Client: The target is an ANR family transcriptional regulator from Xenorhabdus. Its helical site mixes aromatic and aliphatic side chains with charged ones. How does a 78-residue minibinder cover the greasy parts while accommodating the charges?

Target: MKNETYLDIANTAIQMEKEEKYDLAASYWGKARSVATSINAQLWSEYRQEHNEKRHLLHTGYSKAKITLREGL

Starting binder: MSEKKRYRLAFLLHEAKVNIKAAKKLGGEFGKEFYPIFSRIYDLVKNYPDEISDELLDRLVDEADKAEDEIQAYVNSQ

This is the structural model for those sequences.
Amino acid sequence: MKNETYLDIANTAIQMEKEEKYDLAASYWGKARSVATSINAQLWSEYRQEHNEKRHLLHTGYSKAKITLREGL
Amino acid sequence: MSEKKRYRLAFLLHEAKVNIKAAKKLGGEFGKEFYPIFSRIYDLVKNYPDEISDELLDRLVDEADKAEDEIQAYVNSQ
């Protein structure tokens, strides 16, 4: 059984977002959804997970474009 | 437009899209209060990306952040 509260996991996910670790943030939001006791917390966590998965792809693409421009000249 | 600005706009567009979907499913207080906020942001960024000044972009990001904080507080209270 889960020993962490929804709040602890959600706060960790938010911390990962602040550190621009969006893939980890998405993983923690998935975990938050699994332990959430209300429908609203489950849905919100699911949408935050989706957001951070896209955020990771955008961030990775932007970082690769920056490196390619710098090195490919 | 700079590559950083293009990245920020894409990020904000997706953020608004996800929160609009959340507003439709959560309903109630969330739907009535937060849907208009993200709907406006989505429309501006989707339809007028080249017309958003850096100052307006900063304000839109702040509005989204504040709204998400309020949503999290609402979720935590349930």

Consultant: We can judge each design against the incumbent, the best so far, on which it is built. All structures and binding effects here are computed, not measured.

Client: Binder Ala22, in helix 1, touches target Tyr47. Is A22M predicted to enhance affinity, reduce it or be neutral?

Consultant: Neutral, so the start remains the incumbent. Methionine reaches target Leu43 and Trp44 as well as Tyr47, but the wider contact brings no evident advantage.

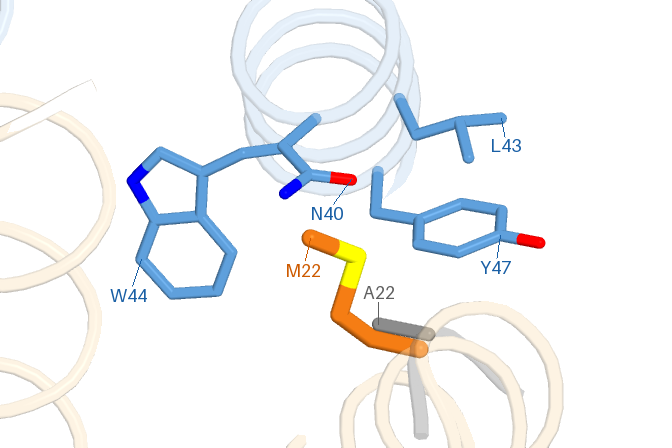
A22M, with the old side chain gray, the new one orange, and target Asn40, Leu43, Trp44 and Tyr47 blue. Each close-up shows one of several predicted models, with close polar atoms joined by dashes; the description keeps to bonds found in a majority of the models.

Client: Binder Tyr7 lies against target Leu58, His59 and Tyr62, hydrogen-bonding to His59. Where does Y7V stand?

Consultant: Behind the incumbent in predicted binding. No reliable pose emerges, so I can only infer that valine lacks the reach and hydroxyl this patch favors.

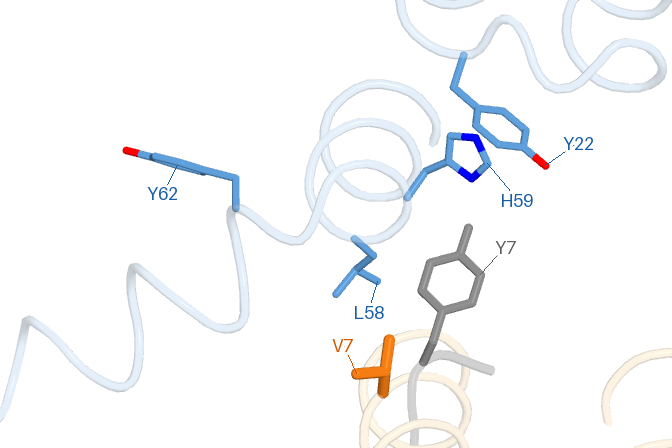
Y7V beside target Leu58, His59 and Tyr62.

Client: Binder Glu3 grazes target Tyr62, Ala65, Lys66 and Leu69, while binder Val18 meets target Tyr47 and His51. Is E3F+V18L better or worse?

Consultant: Neither; modelled binding looks about equal. Phenylalanine rests on target Ala65 and Leu69, and leucine on Glu50 and His51. The mutations could each do little, or cancel out.

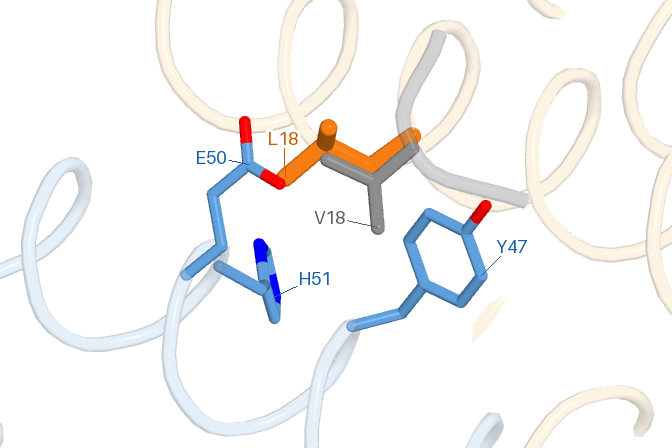
V18L near target Tyr47, Glu50 and His51.

Client: Binder Ile71, in helix 3, leans on target Trp44. How would you categorise I71L?

Consultant: As affinity-neutral in the predictions. Leucine meets the same tryptophan, suggesting that either aliphatic shape suits its ring.

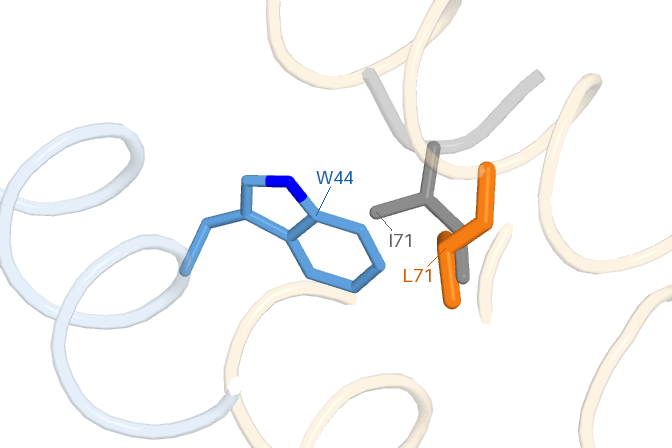
I71L against target Trp44.

Client: Binder Glu3 still only skims the target patch around Ala65. Where does E3L place?

Consultant: Ahead in predicted binding, making it the incumbent. Leucine settles against target Tyr62, Ala65 and Lys66. A ring, a methyl group and lysine's hydrocarbon stem probably suit it better than they suit a carboxylate, which prefers water.

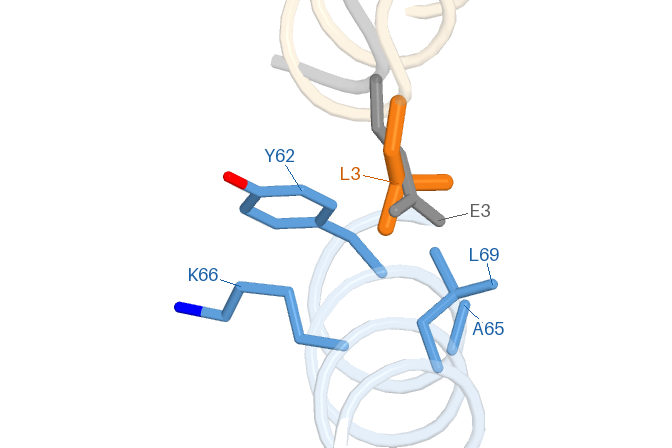
E3L with target Tyr62, Ala65, Lys66 and Leu69.

Client: Binder Leu26 now contacts target Asn40 and Leu43. Does L26T leave binding better or worse?

Consultant: Far worse, by prediction. Threonine hardly reaches either residue, and binder Ala22 loses its contact with target Trp44. The shorter, more polar side chain seems to loosen this end of the interface.

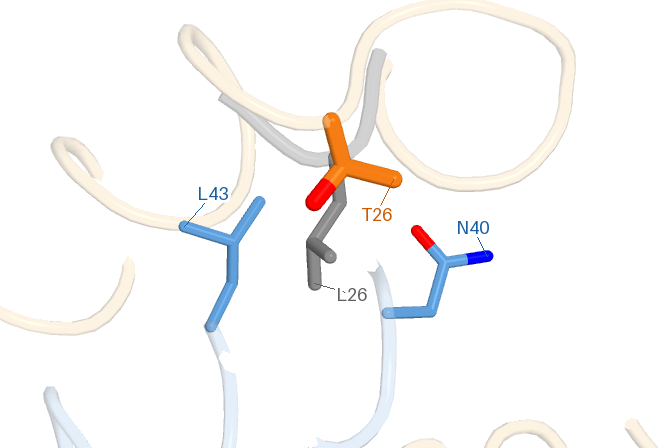
L26T beside target Asn40 and Leu43.

Client: In the incumbent, Ala22 touches target Trp44 and Tyr47, and binder Glu68, in helix 3, forms a salt bridge with target Arg48. Categorise A22M+E68T.

Consultant: Predicted to be affinity-enhancing, so both mutations carry forward. Methionine spans target Asn40, Leu43, Trp44 and Tyr47, while threonine trades the salt bridge for contact with Trp44. Enclosing that ring from both helices may help. A22M alone is neutral in the starting binder, but without E68T alone we cannot separate threonine's effect from cooperation.

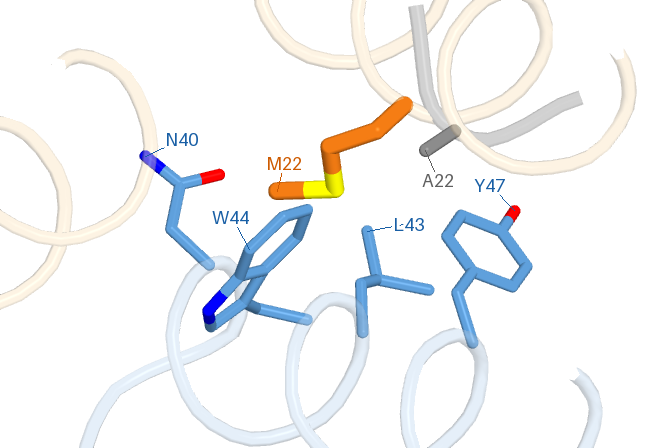
A22M among target Asn40, Leu43, Trp44 and Tyr47.

Client: Binder Leu3 covers target Tyr62, Ala65 and Lys66. Binder His14 touches target Glu50, His51 and Lys54, with a hydrogen bond to His51. Where does L3R+H14F stand?

Consultant: Behind the incumbent, as modelled. Arginine keeps target Tyr62 and Ala65 but loses Lys66; phenylalanine meets Lys54 and Leu58 and cannot make the hydrogen bond. Charge repulsion, the missing bond or both could be responsible.

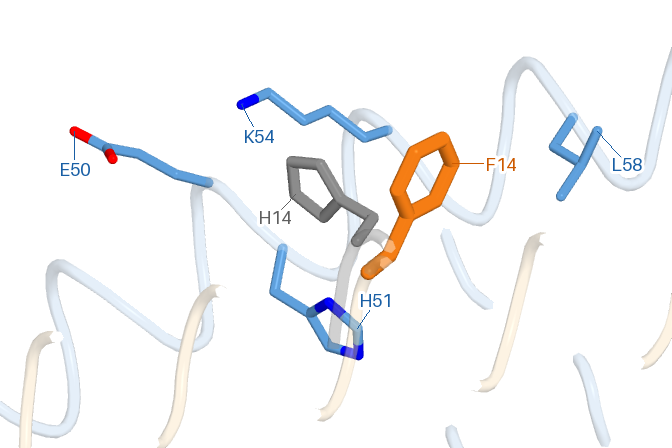
H14F near target Glu50, His51, Lys54 and Leu58.

Client: Binder Tyr7 holds target Leu58, His59 and Tyr62, and binder Ile71 adjoins target Trp44. Is Y7L+I71Q better or worse?

Consultant: Expected binding is far worse. Both replacements keep those neighbours, but the hydrogen bond to target His59 disappears and a polar amide now sits by Trp44. Either change might be costly.

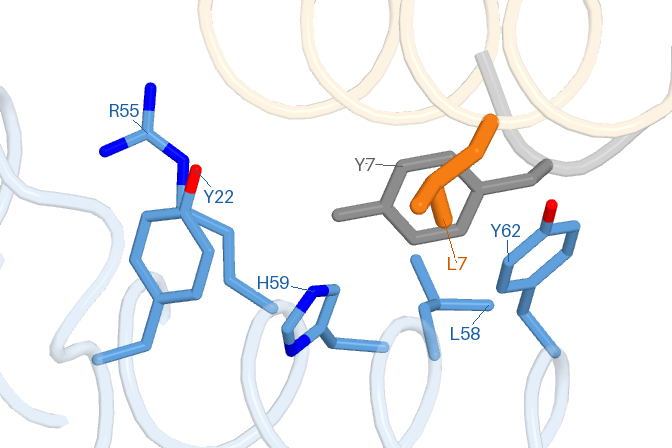
Y7L with target Tyr22, Arg55, Leu58, His59 and Tyr62.

Client: Binder Glu15 and Val18 both touch target His51, and the valine also meets target Glu50. Which category fits E15F+V18R?

Consultant: Strongly affinity-reducing, according to the predictions. There is no dependable pose to read contacts from. Two bulky residues may crowd the middle of the interface, but that is conjecture.

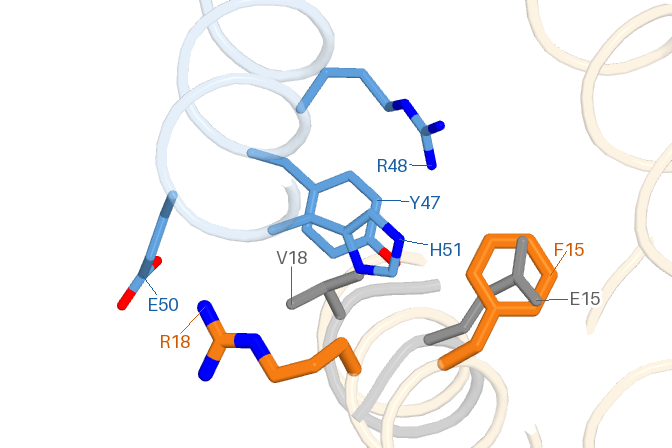
E15F+V18R near target Tyr47, Arg48, Glu50 and His51.

Client: Binder Lys4 rests on target Tyr62. Binder Lys21 lies along target Tyr47 and pairs with target Glu50. Where does K4I+K21G rank?

Consultant: Behind in computed binding. Isoleucine retains the Tyr62 contact, whereas glycine loses the salt bridge and scarcely meets Tyr47. Binder Gln72 also loses its hydrogen bond to target Trp44. Glycine, which tends to destabilise helices, is the likelier cause, though it is not isolated.

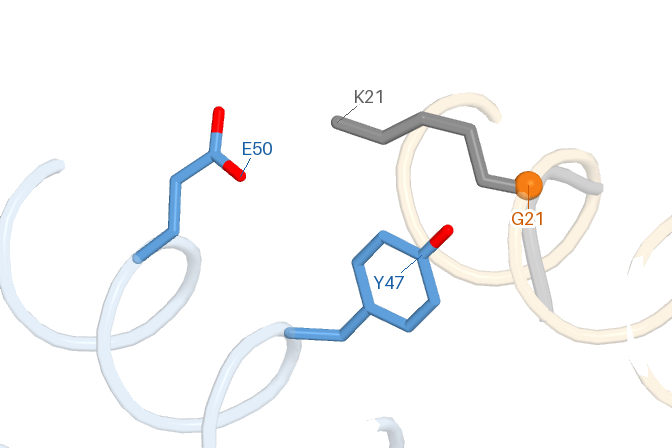
K21G beside target Tyr47 and Glu50.

Client: Binder Leu3 sits on target Tyr62, Ala65 and Lys66, and binder Ala10 on target Leu58. Does L3F+A10S do better or worse?

Consultant: Worse, in the predictions. Phenylalanine leaves leucine's patch for target Leu69, while serine keeps Leu58 but brings a hydroxyl to a greasy neighbour. Either could weaken the nonpolar packing.

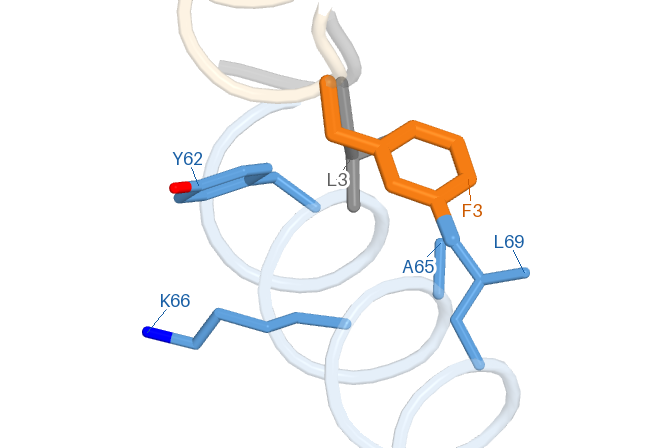
L3F with target Tyr62, Ala65, Lys66 and Leu69.

Client: Binder Phe11 contacts target His51 and Arg55. Binder His14 meets target Glu50 and Lys54 and hydrogen-bonds to His51. Categorise F11V+H14D.

Consultant: Affinity-enhancing by a large predicted margin, and this becomes the incumbent. Valine keeps target Arg55; aspartate hydrogen-bonds to His51 and touches Lys54. Contacts alone don't explain the gain. Smaller residues may relieve crowding, and a negative charge may suit the nearby lysine and arginine.

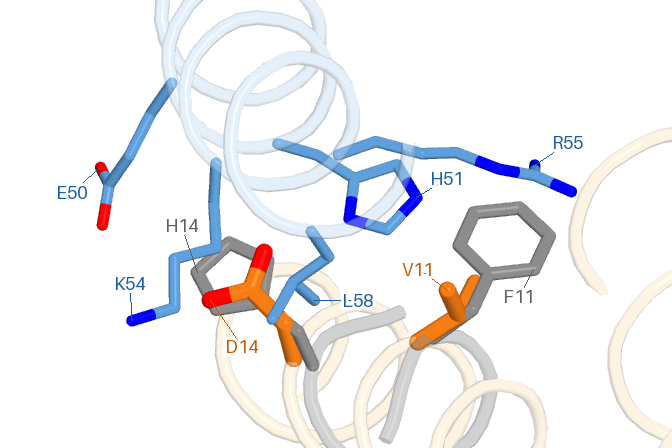
F11V+H14D among target Glu50, His51, Lys54, Arg55 and Leu58.

Client: Binder Glu15 now forms a salt bridge with target Arg48 and touches target His51. Where does E15K stand?

Consultant: Level with the incumbent in modelled binding, so it is not kept. Lysine merely brushes target Arg55, but binder Asp14 gains a salt bridge to that arginine, perhaps offsetting the lost one.

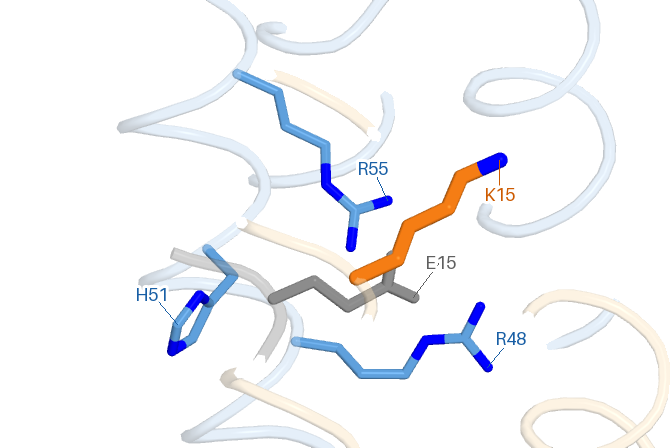
E15K near target Arg48, His51 and Arg55.

Client: Binder Lys4 touches target Tyr62, and binder Asp14 engages target His51 and Lys54. Is K4E+D14H better or worse?

Consultant: Neither; predicted binding is about equal, and the incumbent stays. Glutamate keeps target Tyr62, while histidine touches Glu50, His51 and Lys54 and preserves the hydrogen bond. This hints that binder Val11 matters to the earlier gain, although K4E clouds the comparison.

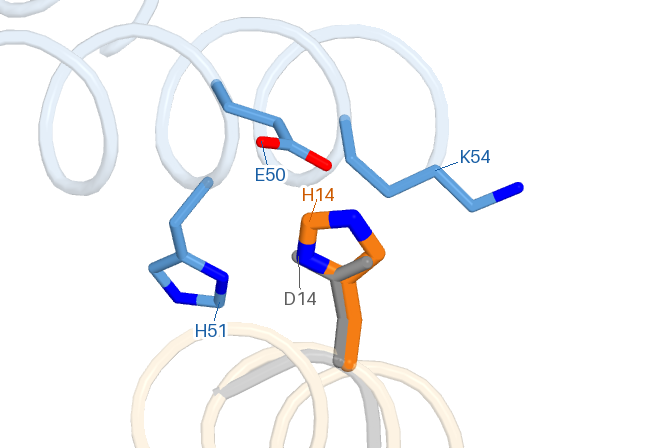
D14H beside target Glu50, His51 and Lys54.

Client: Binder Lys17 just reaches target Glu50. Binder Gln72 contacts target Ile14 and Trp44, hydrogen-bonding to the latter. How do you classify K17E+Q72Y?

Consultant: As affinity-neutral by prediction, so neither mutation carries forward. Glutamate finds no lasting partner. Tyrosine lies against target Ala10, Ile14 and Trp44 and hydrogen-bonds to target Asn11 instead, possibly an even exchange.

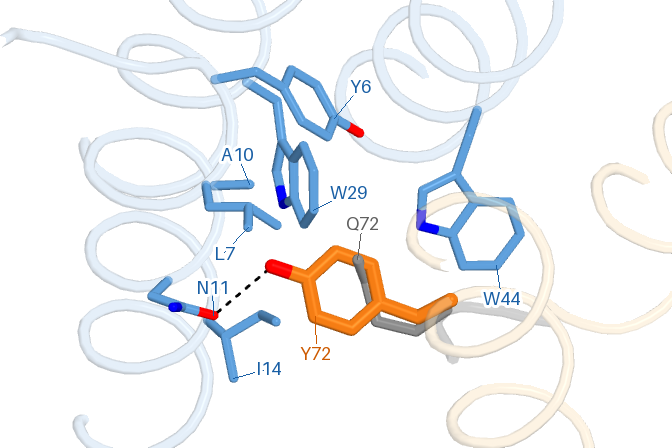
Q72Y with target Ala10, Asn11, Ile14 and Trp44.

Client: Which design is best overall?

Consultant: The one carrying E3L+F11V+H14D+A22M+E68T. It is predicted to bind far better than the start, with a confidently modelled interface.

Final binder: MSLKKRYRLAVLLDEAKVNIKMAKKLGGEFGKEFYPIFSRIYDLVKNYPDEISDELLDRLVDEADKATDEIQAYVNSQ

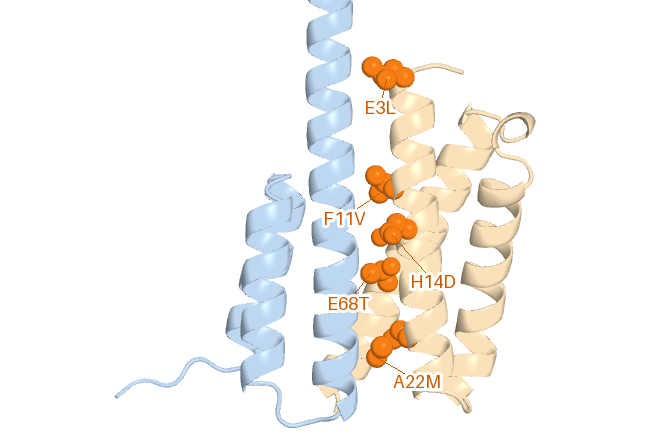
The final complex, with the target pale blue, the binder pale orange and side chains that differ from the start as orange spheres.

Client: What does this target want from a binder?

Consultant: The predictions favor nonpolar packing at both ends of helix 1. At one end, binder Leu3, Tyr7 and Ala10 cover the target from Leu58 to Lys66, with the tyrosine hydrogen-bonding to His59. At the other, binder Met22 and Leu26 sit by target Asn40, and the methionine joins helix 3's Thr68, Ile71, Gln72 and Val75 around target Trp44. Leucine serves about equally at 71.

Between the ends, they favor compact residues at binder positions 11 and 18, aspartate or histidine at 14 to hydrogen-bond with target His51, and lysine at 21 opposite target Glu50. Binder position 15 tolerates either charge.

They argue against shortening binder Tyr7 or Leu26. Less certainly, because the mutations come in pairs, they disfavor arginine or phenylalanine in place of binder Leu3, polar residues at 10 and 71, phenylalanine at 14, glycine at 21, and added bulk at 15 and 18 together.